# Reading a Nanobody Interface on a Helical Target, One Swap at a Time

## The target and its site

The target is an ATP-binding protein from Bacillota, and the sequence shown may be just one domain of it. The binder is a nanobody, a single antibody domain that reaches its target mainly through three loops, CDR1, CDR2 and CDR3. Residues in both chains are numbered sequentially along the sequences given here.

Target sequence: METVSLVIPSDPKYVTTLRLVTASIARKMGFDIEAVDDLRVCVSEAVNYLFPFNDQIQVKFSEEEDRIVITIIAKAPFDDSKEGRLHRMIMESLLDGVEDREDGLVLSKGL

Starting nanobody: DVQLVESGGGLVQPGGSLRLSCAASESVFRSYPTAWYRQGPGEQRELVAVIVLGKTLYYADSVKGRFTISRDNAKNMVYLLMSNLRPEDTAVYYCNRLFGGPWGQGTQVTVSS

Folding the sequences together gives this model.
């Protein structure tokens, strides 16, 4: 599929929009309800964690070899606190891949 | 804006049990990890347990084996079952989205003879 890109202000009211877009794309790719819920939780966890460090966040959705790839472009300061570790634990428990980058995060899940 | 409401606190003797309840709206219930926190007298608020989509992800070491977090999807409820309670468990207990805010009023649990 073509890449879908969304830019949201760092404001919690737009997290619902991000979750709806995520659900729509994941359902079109053939993910079941449980996997769609996992993806929705993870995108909201990621952006809620990143909001304090960014004025806006860009999220890109793409498909690679029957995997959804969600690329979050934002400043992502290193954080070894309990909070940072819990965000990571949640995403890793629900997804196949969680990759840190200097300018954000890459989340992925196979069909 | 407070989106989760705590209840079920009370006075209980050491060794006793108590179940706390957390009521959420349907949208919050499905969208966010839910956590129980507690704050004892003169202490900072601490994370007690976390549940997401029916999976338990975390218990504080001080409560492992004694506390159980669970969900009732039909009622949009999250529970904290506390067993073998100790005086050190005395605190105001809060339910919230993990890393969310604002905080509710909480529910007081007092464990004493």
């Amino acid at each position: 599929m073509e890449t879908v890109s969304l830019v949201i202000p760092s404001d919690p009211k737009y997290v619902t929009t991000l979750r709806l877009v995520t659900a729509s794309i994941a359902r079109k790719m053939g993910f079941d309800i449980e996997a769609v819920d996992d993806l929705r939780v993870c995108v909201s966890e990621a952006v809620n964690y990143l909001f304090p460090f960014n004025d806006q966040i860009q999220v890109k959705f793409s498909e690679e070899e029957d995997r959804i790839v969600i690329t979050i472009i934002a400043k992502a300061p290193f954080d070894d606190s309990k909070e940072g570790r819990l965000h990571r634990m949640i995403m890793e428990s629900l997804l196949d891949g969680v990759e840190d980058r200097e300018d954000g995060l890459v989340l992925s899940k196979g069909l | 804006d407070v989106q989760l409401v705590e209840s079920g606190g009370g006075l209980v003797q050491p060794g006793g049990s108590l179940r706390l309840s957390c009521a959420a709206s349907e949208s919050v219930f499905r969208s966010y990890p839910t956590a129980w926190y507690r704050q004892g007298p003169g202490e900072q608020r601490e994370l007690v347990a976390v549940i997401v989509l029916g999976k338990t992800l975390y218990y504080a070491d001080s409560v492992k084996g004694r506390f159980t977090i669970s969900r009732d999807n039909a009622k949009n409820m999250v529970y904290l079952l506390m067993s073998n309670l100790r005086p050190e468990d005395t605190a105001v207990y809060y339910c919230n989205r993990l890393f969310g805010g604002p905080w509710g009023q909480g529910t007081q649990v007092t464990v004493s003879s």

The site lies on helices of the target, and its chemistry is mixed. One part is charged, with target residues R19, D37, D38 and R40 close to V41. Another is greasier, with target L86, M89, I90 and L94 alongside E83, H87 and S93. In the starting model, CDR1 and CDR2 of the binder share the charged part, while CDR2 and CDR3 cover much of the greasy one.

Every verdict of better or worse binding below comes from a computed judgement of the interface, and the structures are modelled too; nothing here is measured. Each mutant is compared with the parent sequence, meaning the best design so far. Before reading each answer, try to make your own guess.

## CDR1 and the tip of CDR3

What happens when the starting nanobody takes Y32R in CDR1 + F99S in CDR3?

Prediction: this mutant is predicted to bind worse, so the parent sequence stays as it is. Binder F99 starts out packed against target E83, L86 and H87, while Y32 only grazes V15, R19 and N48. Neither new side chain is placed with confidence. Serine is small and polar, so it probably cannot replace the greasy ring, but the two swaps are not separated here.

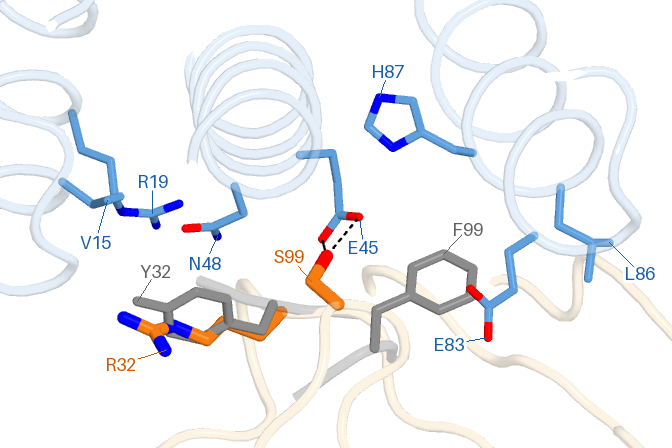
Close-up of Y32R + F99S, with the old side chains in gray, the new ones in orange and target residues including R19, E83, L86 and H87 in blue. Only one of the repeated predictions is pictured each time, with dashes for its possible hydrogen bonds; only those that persist from model to model count as bonds in the text.

Next, in CDR1, what does S31D do?

Prediction: S31D is predicted to strengthen binding, and it joins the parent sequence. The original serine makes only light contact with target R19, R40, V41 and S44. The aspartate forms a salt bridge with target R40. A negative side chain facing a positive one is a likely reason for the gain.

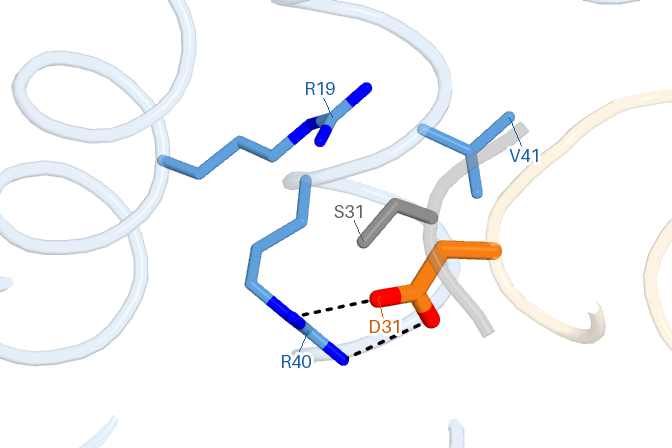
Close-up of S31D beside target residues R19, R40 and V41.

## CDR2 across the helices

Now CDR2: how does Y58E fare?

Prediction: the mutant is predicted to bind better, and E58 is carried forward. Binder Y58 packs against target M89, whereas E58 scarcely meets it. A contact shrinks while the predicted binding improves, so the listed contacts do not explain this result.

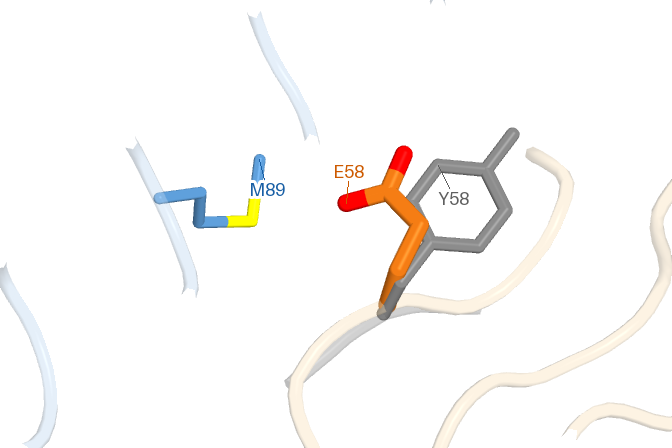
Close-up of Y58E beside target residue M89.

Staying in CDR2, what if K55R exchanges one positive side chain for another?

Prediction: K55R is predicted to weaken binding, and the parent sequence keeps its lysine. On paper the arginine looks attractive: it still packs against target L94 and adds a salt bridge with target D38. Binder R30 also no longer sits near the like-charged target R40. The contacts therefore give no reason for the loss, a reminder that an extra salt bridge does not guarantee a better design.

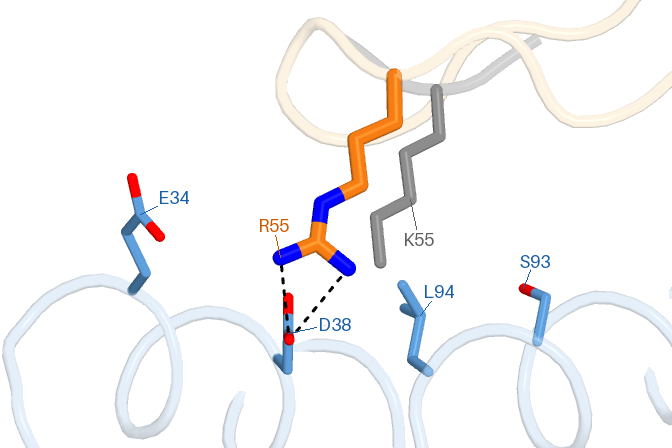
Close-up of K55R near target residues E34, D38, S93 and L94.

## The charged corner, the greasy patch and the CDR3 ring

Back in CDR1, what is the effect of R30H + D31P?

Prediction: the pair is predicted to be severely damaging, and neither swap is kept. In the parent sequence, D31 packs on target R19 and forms salt bridges with both R19 and R40, while R30 sits near the like-charged R40. Neither replacement has a confident position in the model. Proline carries no charge, so losing those salt bridges probably contributes, although the share due to R30H is unknown.

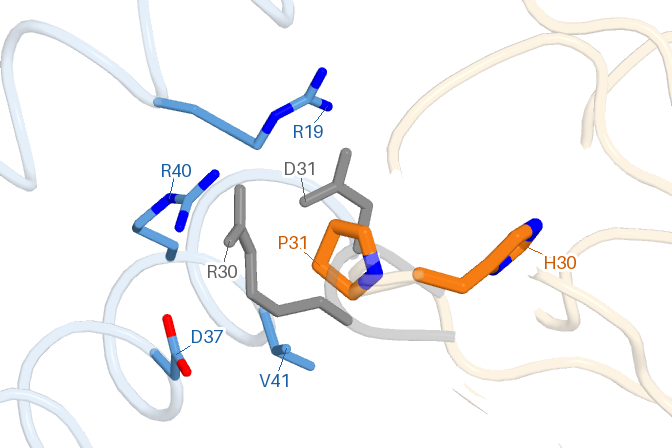
Close-up of R30H + D31P near target residues R19, D37, R40 and V41.

What about two conservative changes together, F29L in CDR1 + L57I in CDR2?

Prediction: together they are predicted to be advantageous, and both enter the parent sequence. Residue 29 has no steady target contact before or after. Residue 57 packs on target M89 and I90 as leucine and still does as isoleucine. Nearby, binder K55 gains a hydrogen bond to the backbone of target S93. That bond may help, but the model does not show which swap deserves the credit.

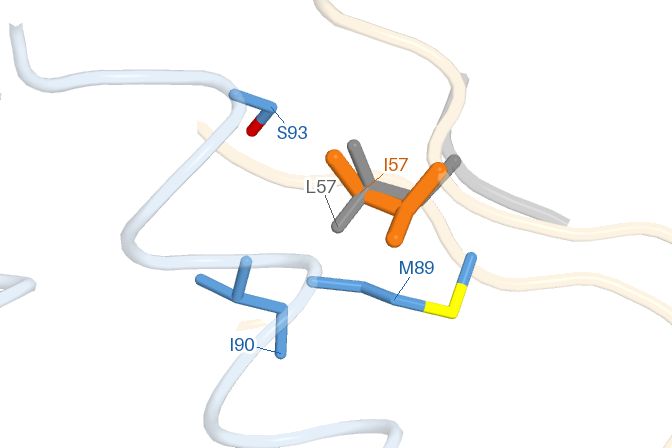
Close-up of L57I beside target residues M89, I90 and S93.

In CDR3, can F99V keep the position greasy with a smaller side chain?

Prediction: F99V is predicted to bind far worse, and phenylalanine remains. The ring packs on target E83, L86 and H87; valine keeps H87, picks up N48 and loses the other two. The hydrogen bond from binder K55 to S93 disappears as well. Valine is probably too small to cover the same surface.

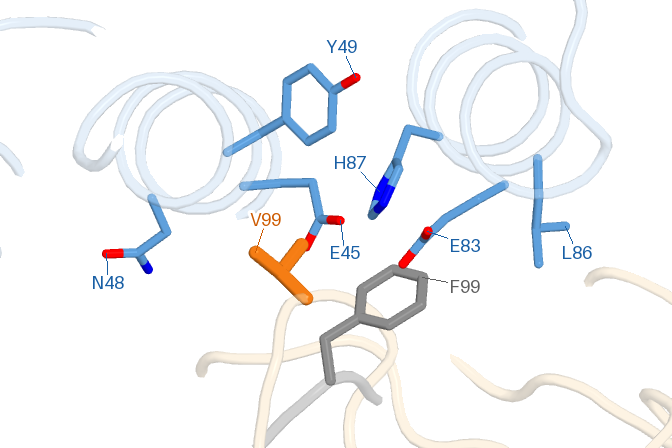
Close-up of F99V near target residues E45, N48, Y49, E83, L86 and H87.

## CDR2 and CDR3 side by side

The parent sequence has changed since K55R was first tried. Does the same swap fare differently now?

Prediction: this time K55R is predicted to be tolerated, with binding about the same, so the lysine stays. The arginine gives up the hydrogen bond to the backbone of target S93, gains salt bridges with target E34 and D38, and still packs on L94. The gains and the loss may roughly cancel.

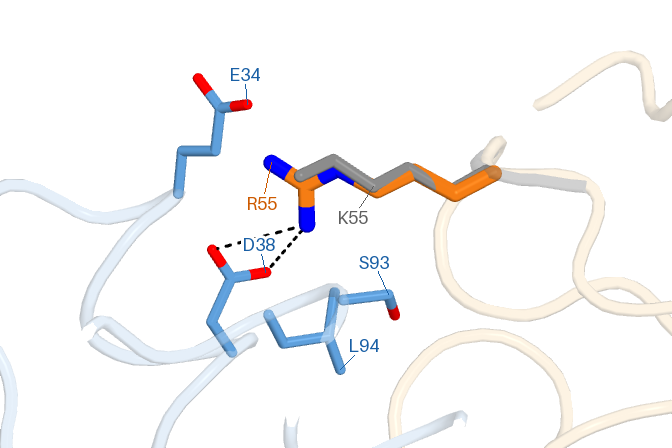
Close-up of K55R in the updated parent sequence, near target residues E34, D38, S93 and L94.

What if that swap comes with a change at its neighbor, as G54D + K55R?

Prediction: the double mutant is predicted to bind far worse, and it is dropped. R55 again replaces the S93 hydrogen bond with a salt bridge to target D38 and keeps its packing on L94. Residue 54 has no steady target contact in either form. Because K55R alone is about neutral in this same parent sequence, suspicion falls on G54D, either by itself or in combination; the contacts do not show how it does harm.

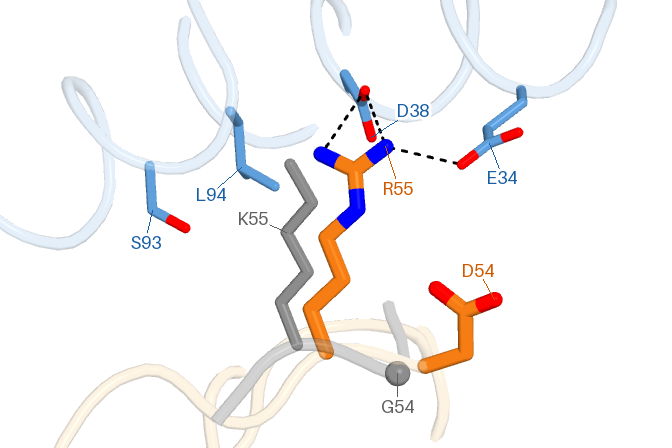
Close-up of G54D + K55R near target residues E34, D38, S93 and L94.

In CDR3, how does L98Y do?

Prediction: L98Y is predicted to be highly damaging, so L98 stays. The leucine touches target L86 and I90 only lightly, and the tyrosine has no confident placement. The larger, more polar side chain may simply not suit this spot.

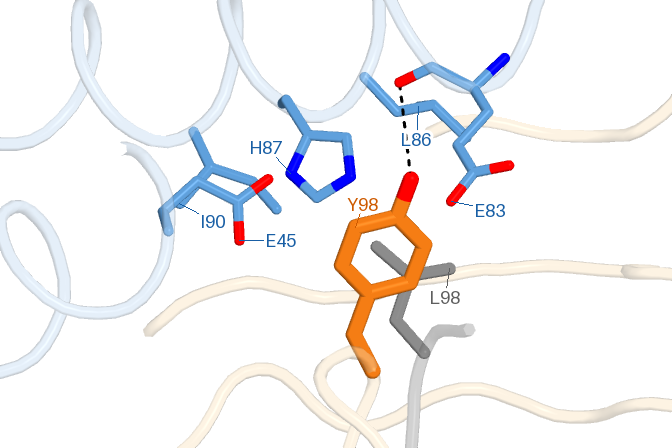
Close-up of L98Y near target residues E45, E83, L86, H87 and I90.

At position 57 in CDR2, what does a greasy ring do, as I57F?

Prediction: I57F is predicted to weaken binding greatly, and isoleucine is retained. The phenylalanine still packs on target I90 and adds S93, but it loses M89. Two neighboring binder contacts go too: the K55 hydrogen bond to the S93 backbone and the packing of E58 on target L86. The bulkier ring probably disturbs its surroundings.

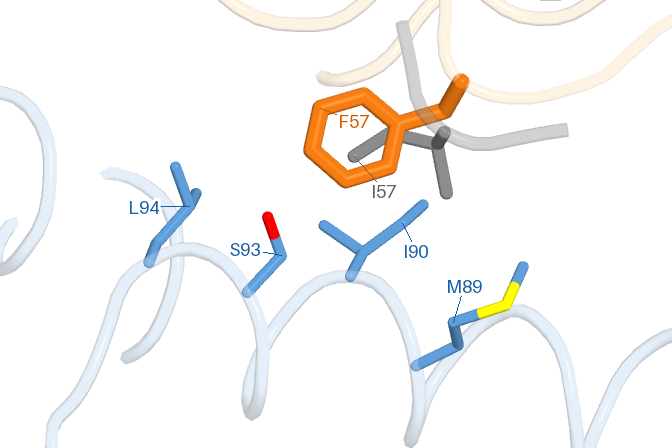
Close-up of I57F beside target residues M89, I90, S93 and L94.

What follows from P33S in CDR1 + L98F in CDR3?

Prediction: this mutant is predicted to bind much worse, and the parent sequence is unchanged. Binder P33 packs on target E45 and I90, and L98 lightly touches L86 and I90. Both replacements lack a confident pose. Phenylalanine, like the tyrosine tried before it, is larger than leucine, which may be part of the problem, but the effect of P33S cannot be separated out.

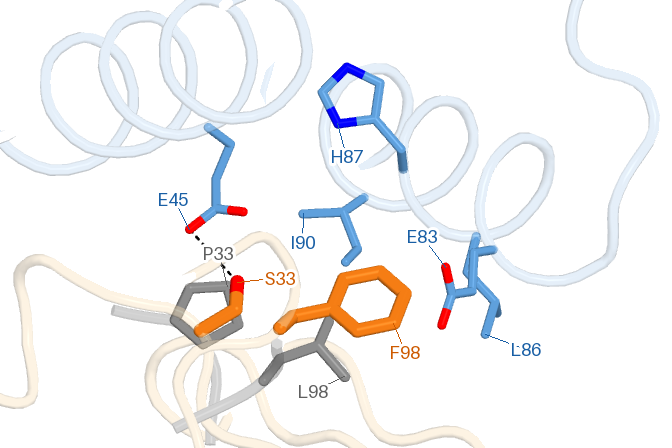
Close-up of P33S + L98F near target residues E45, E83, L86, H87 and I90.

Now I57F returns with a partner in CDR3: what does I57F + F99Y do?

Prediction: the combination is predicted to be very damaging, and neither swap is adopted. F57 now has no steady target contact. Y99 keeps target H87 but trades E83 and L86 for E45, N48 and Y49. Some packing appears elsewhere, from binder P33 to V41 and V50 to L86, yet D31 ends up near the like-charged target D37 and K55 loses its bond to S93. Since I57F alone already does great harm, this mutant says little about F99Y itself.

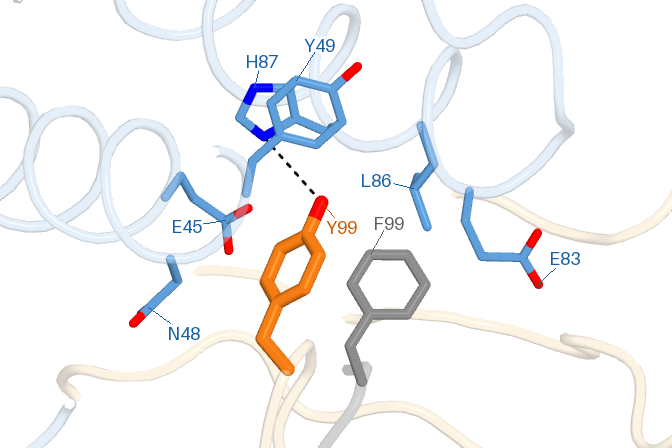
Close-up of F99Y near target residues E45, N48, Y49, E83, L86 and H87.

## CDR1 and its CDR2 neighbors

At position 31 in CDR1, what does D31E change?

Prediction: very little. D31E is predicted to be tolerated, with binding about equal, and the aspartate stays. Both side chains pack on target R19 and form salt bridges with R19 and R40. Keeping the negative charge is the likely reason the extra length makes no real difference.

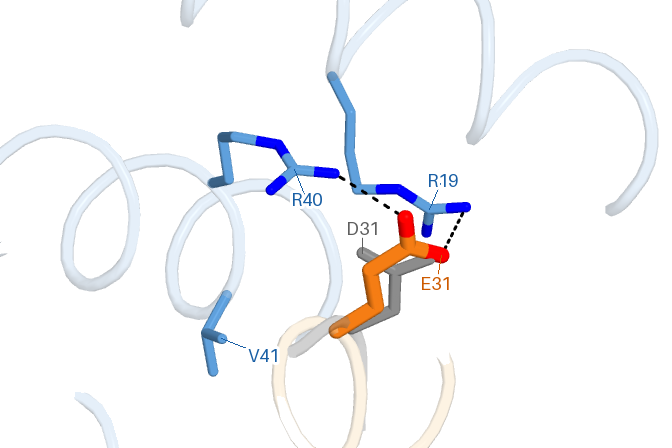
Close-up of D31E beside target residues R19, R40 and V41.

What if position 31 loses its charge while position 57 gains one, as D31N + I57E?

Prediction: the mutant is predicted to bind far worse, and the parent sequence stands. D31 gives up its salt bridges with target R19 and R40, I57 gives up its packing on M89 and I90, and neither new side chain is confidently placed. The lost charge pairing probably matters, but the two swaps cannot be ranked.

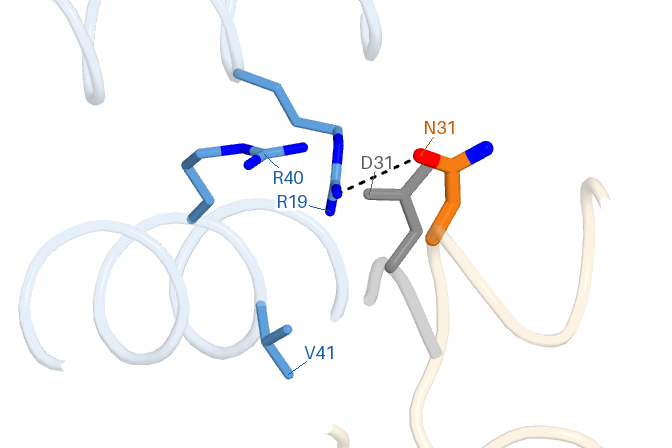
Close-up of D31N beside target residues R19, R40 and V41.

Next door in CDR1, how does Y32W, one aromatic side chain for another, turn out?

Prediction: Y32W is predicted to be strongly damaging, and the tyrosine is kept. Y32 only brushes target R19; W32 only brushes N48. Binder R30 also moves out of its unfavorable closeness to target R40, which ought to help if anything. Such small changes do not account for so large a loss.

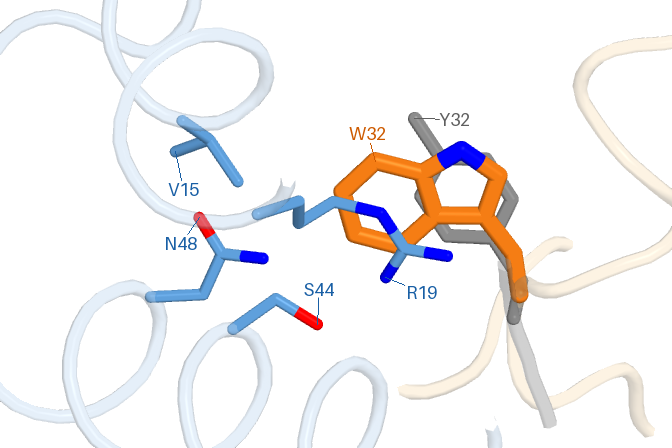
Close-up of Y32W near target residues V15, R19, S44 and N48.

Finally for this corner, what do D31I in CDR1 + L53I in CDR2 do?

Prediction: the pair is predicted to weaken binding severely, and both are rejected. The parent's D31 holds target R19 and R40, while L53 packs on D37, D38 and V41. Neither isoleucine has a confident position. An uncharged side chain cannot form D31's salt bridges, which likely costs something, but the effect of L53I remains unresolved.

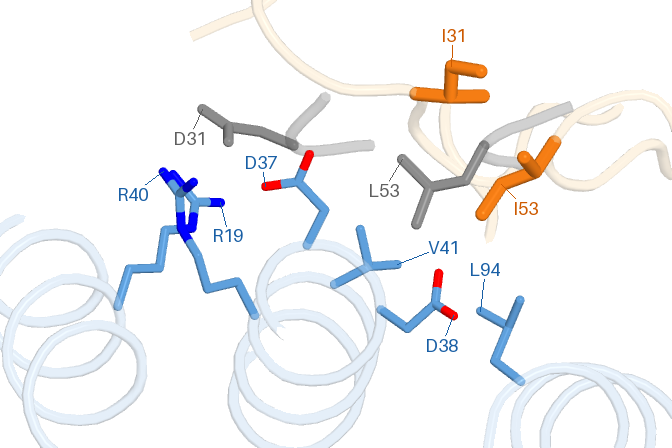
Close-up of D31I + L53I near target residues R19, D37, D38, R40, V41 and L94.

## The finished interface

The overall best design is the starting nanobody with F29L, S31D, L57I and Y58E. It is predicted to bind far better than the start, though its modelled interface earns only moderate confidence.

Final nanobody: DVQLVESGGGLVQPGGSLRLSCAASESVLRDYPTAWYRQGPGEQRELVAVIVLGKTIEYADSVKGRFTISRDNAKNMVYLLMSNLRPEDTAVYYCNRLFGGPWGQGTQVTVSS

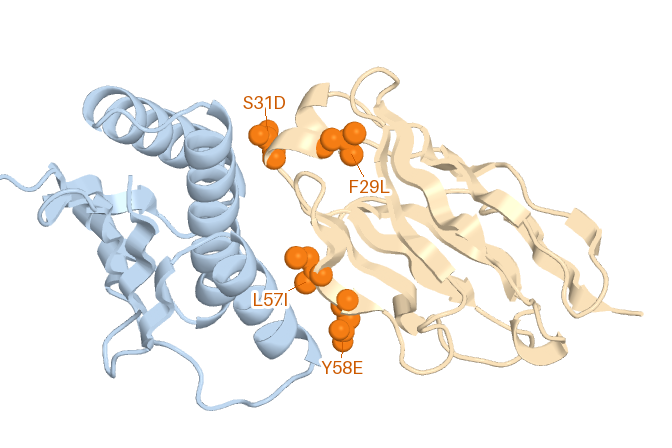
The whole final complex, with the target in pale blue, the binder in pale orange and the side chains that differ from the start as orange spheres.

## What this target wants from a binder

The predictions favor a nanobody that matches the two characters of the site. Toward target R19 and R40, position 31 of the binder should be negative: aspartate improves on serine, and glutamate does about as well. Proline, asparagine and isoleucine there all appear in far weaker mutants, but always with a second swap, so their own cost is uncertain.

Over target M89 and I90, position 57 suits a compact greasy side chain. Isoleucine arrives in an improved pair, so its edge over leucine is unproven, while phenylalanine is damaging alone. In CDR3, position 99 favors phenylalanine against target E83, L86 and H87. Valine fails alone; serine and tyrosine are seen only in losing pairs. Position 98 favors leucine, with tyrosine damaging alone and phenylalanine tested only beside P33S.

At position 55, a long positive side chain works, but arginine is no improvement on lysine despite its added salt bridges. Position 58 prefers glutamate to tyrosine, for reasons the contacts leave open. It seems wise to leave Y32 and G54 alone: tryptophan at 32 is costly, and G54D is the likely culprit in its pair. R30, P33 and L53 remain in the final interface, facing D37, E45 with I90, and D37 with D38 and V41 respectively, but their replacements are tried only in combinations, so their individual importance is still a question.

The broader lesson is to match charge at the charged corner, keep greasy side chains of the right size over the greasy patch, and avoid judging a swap by its count of new contacts alone.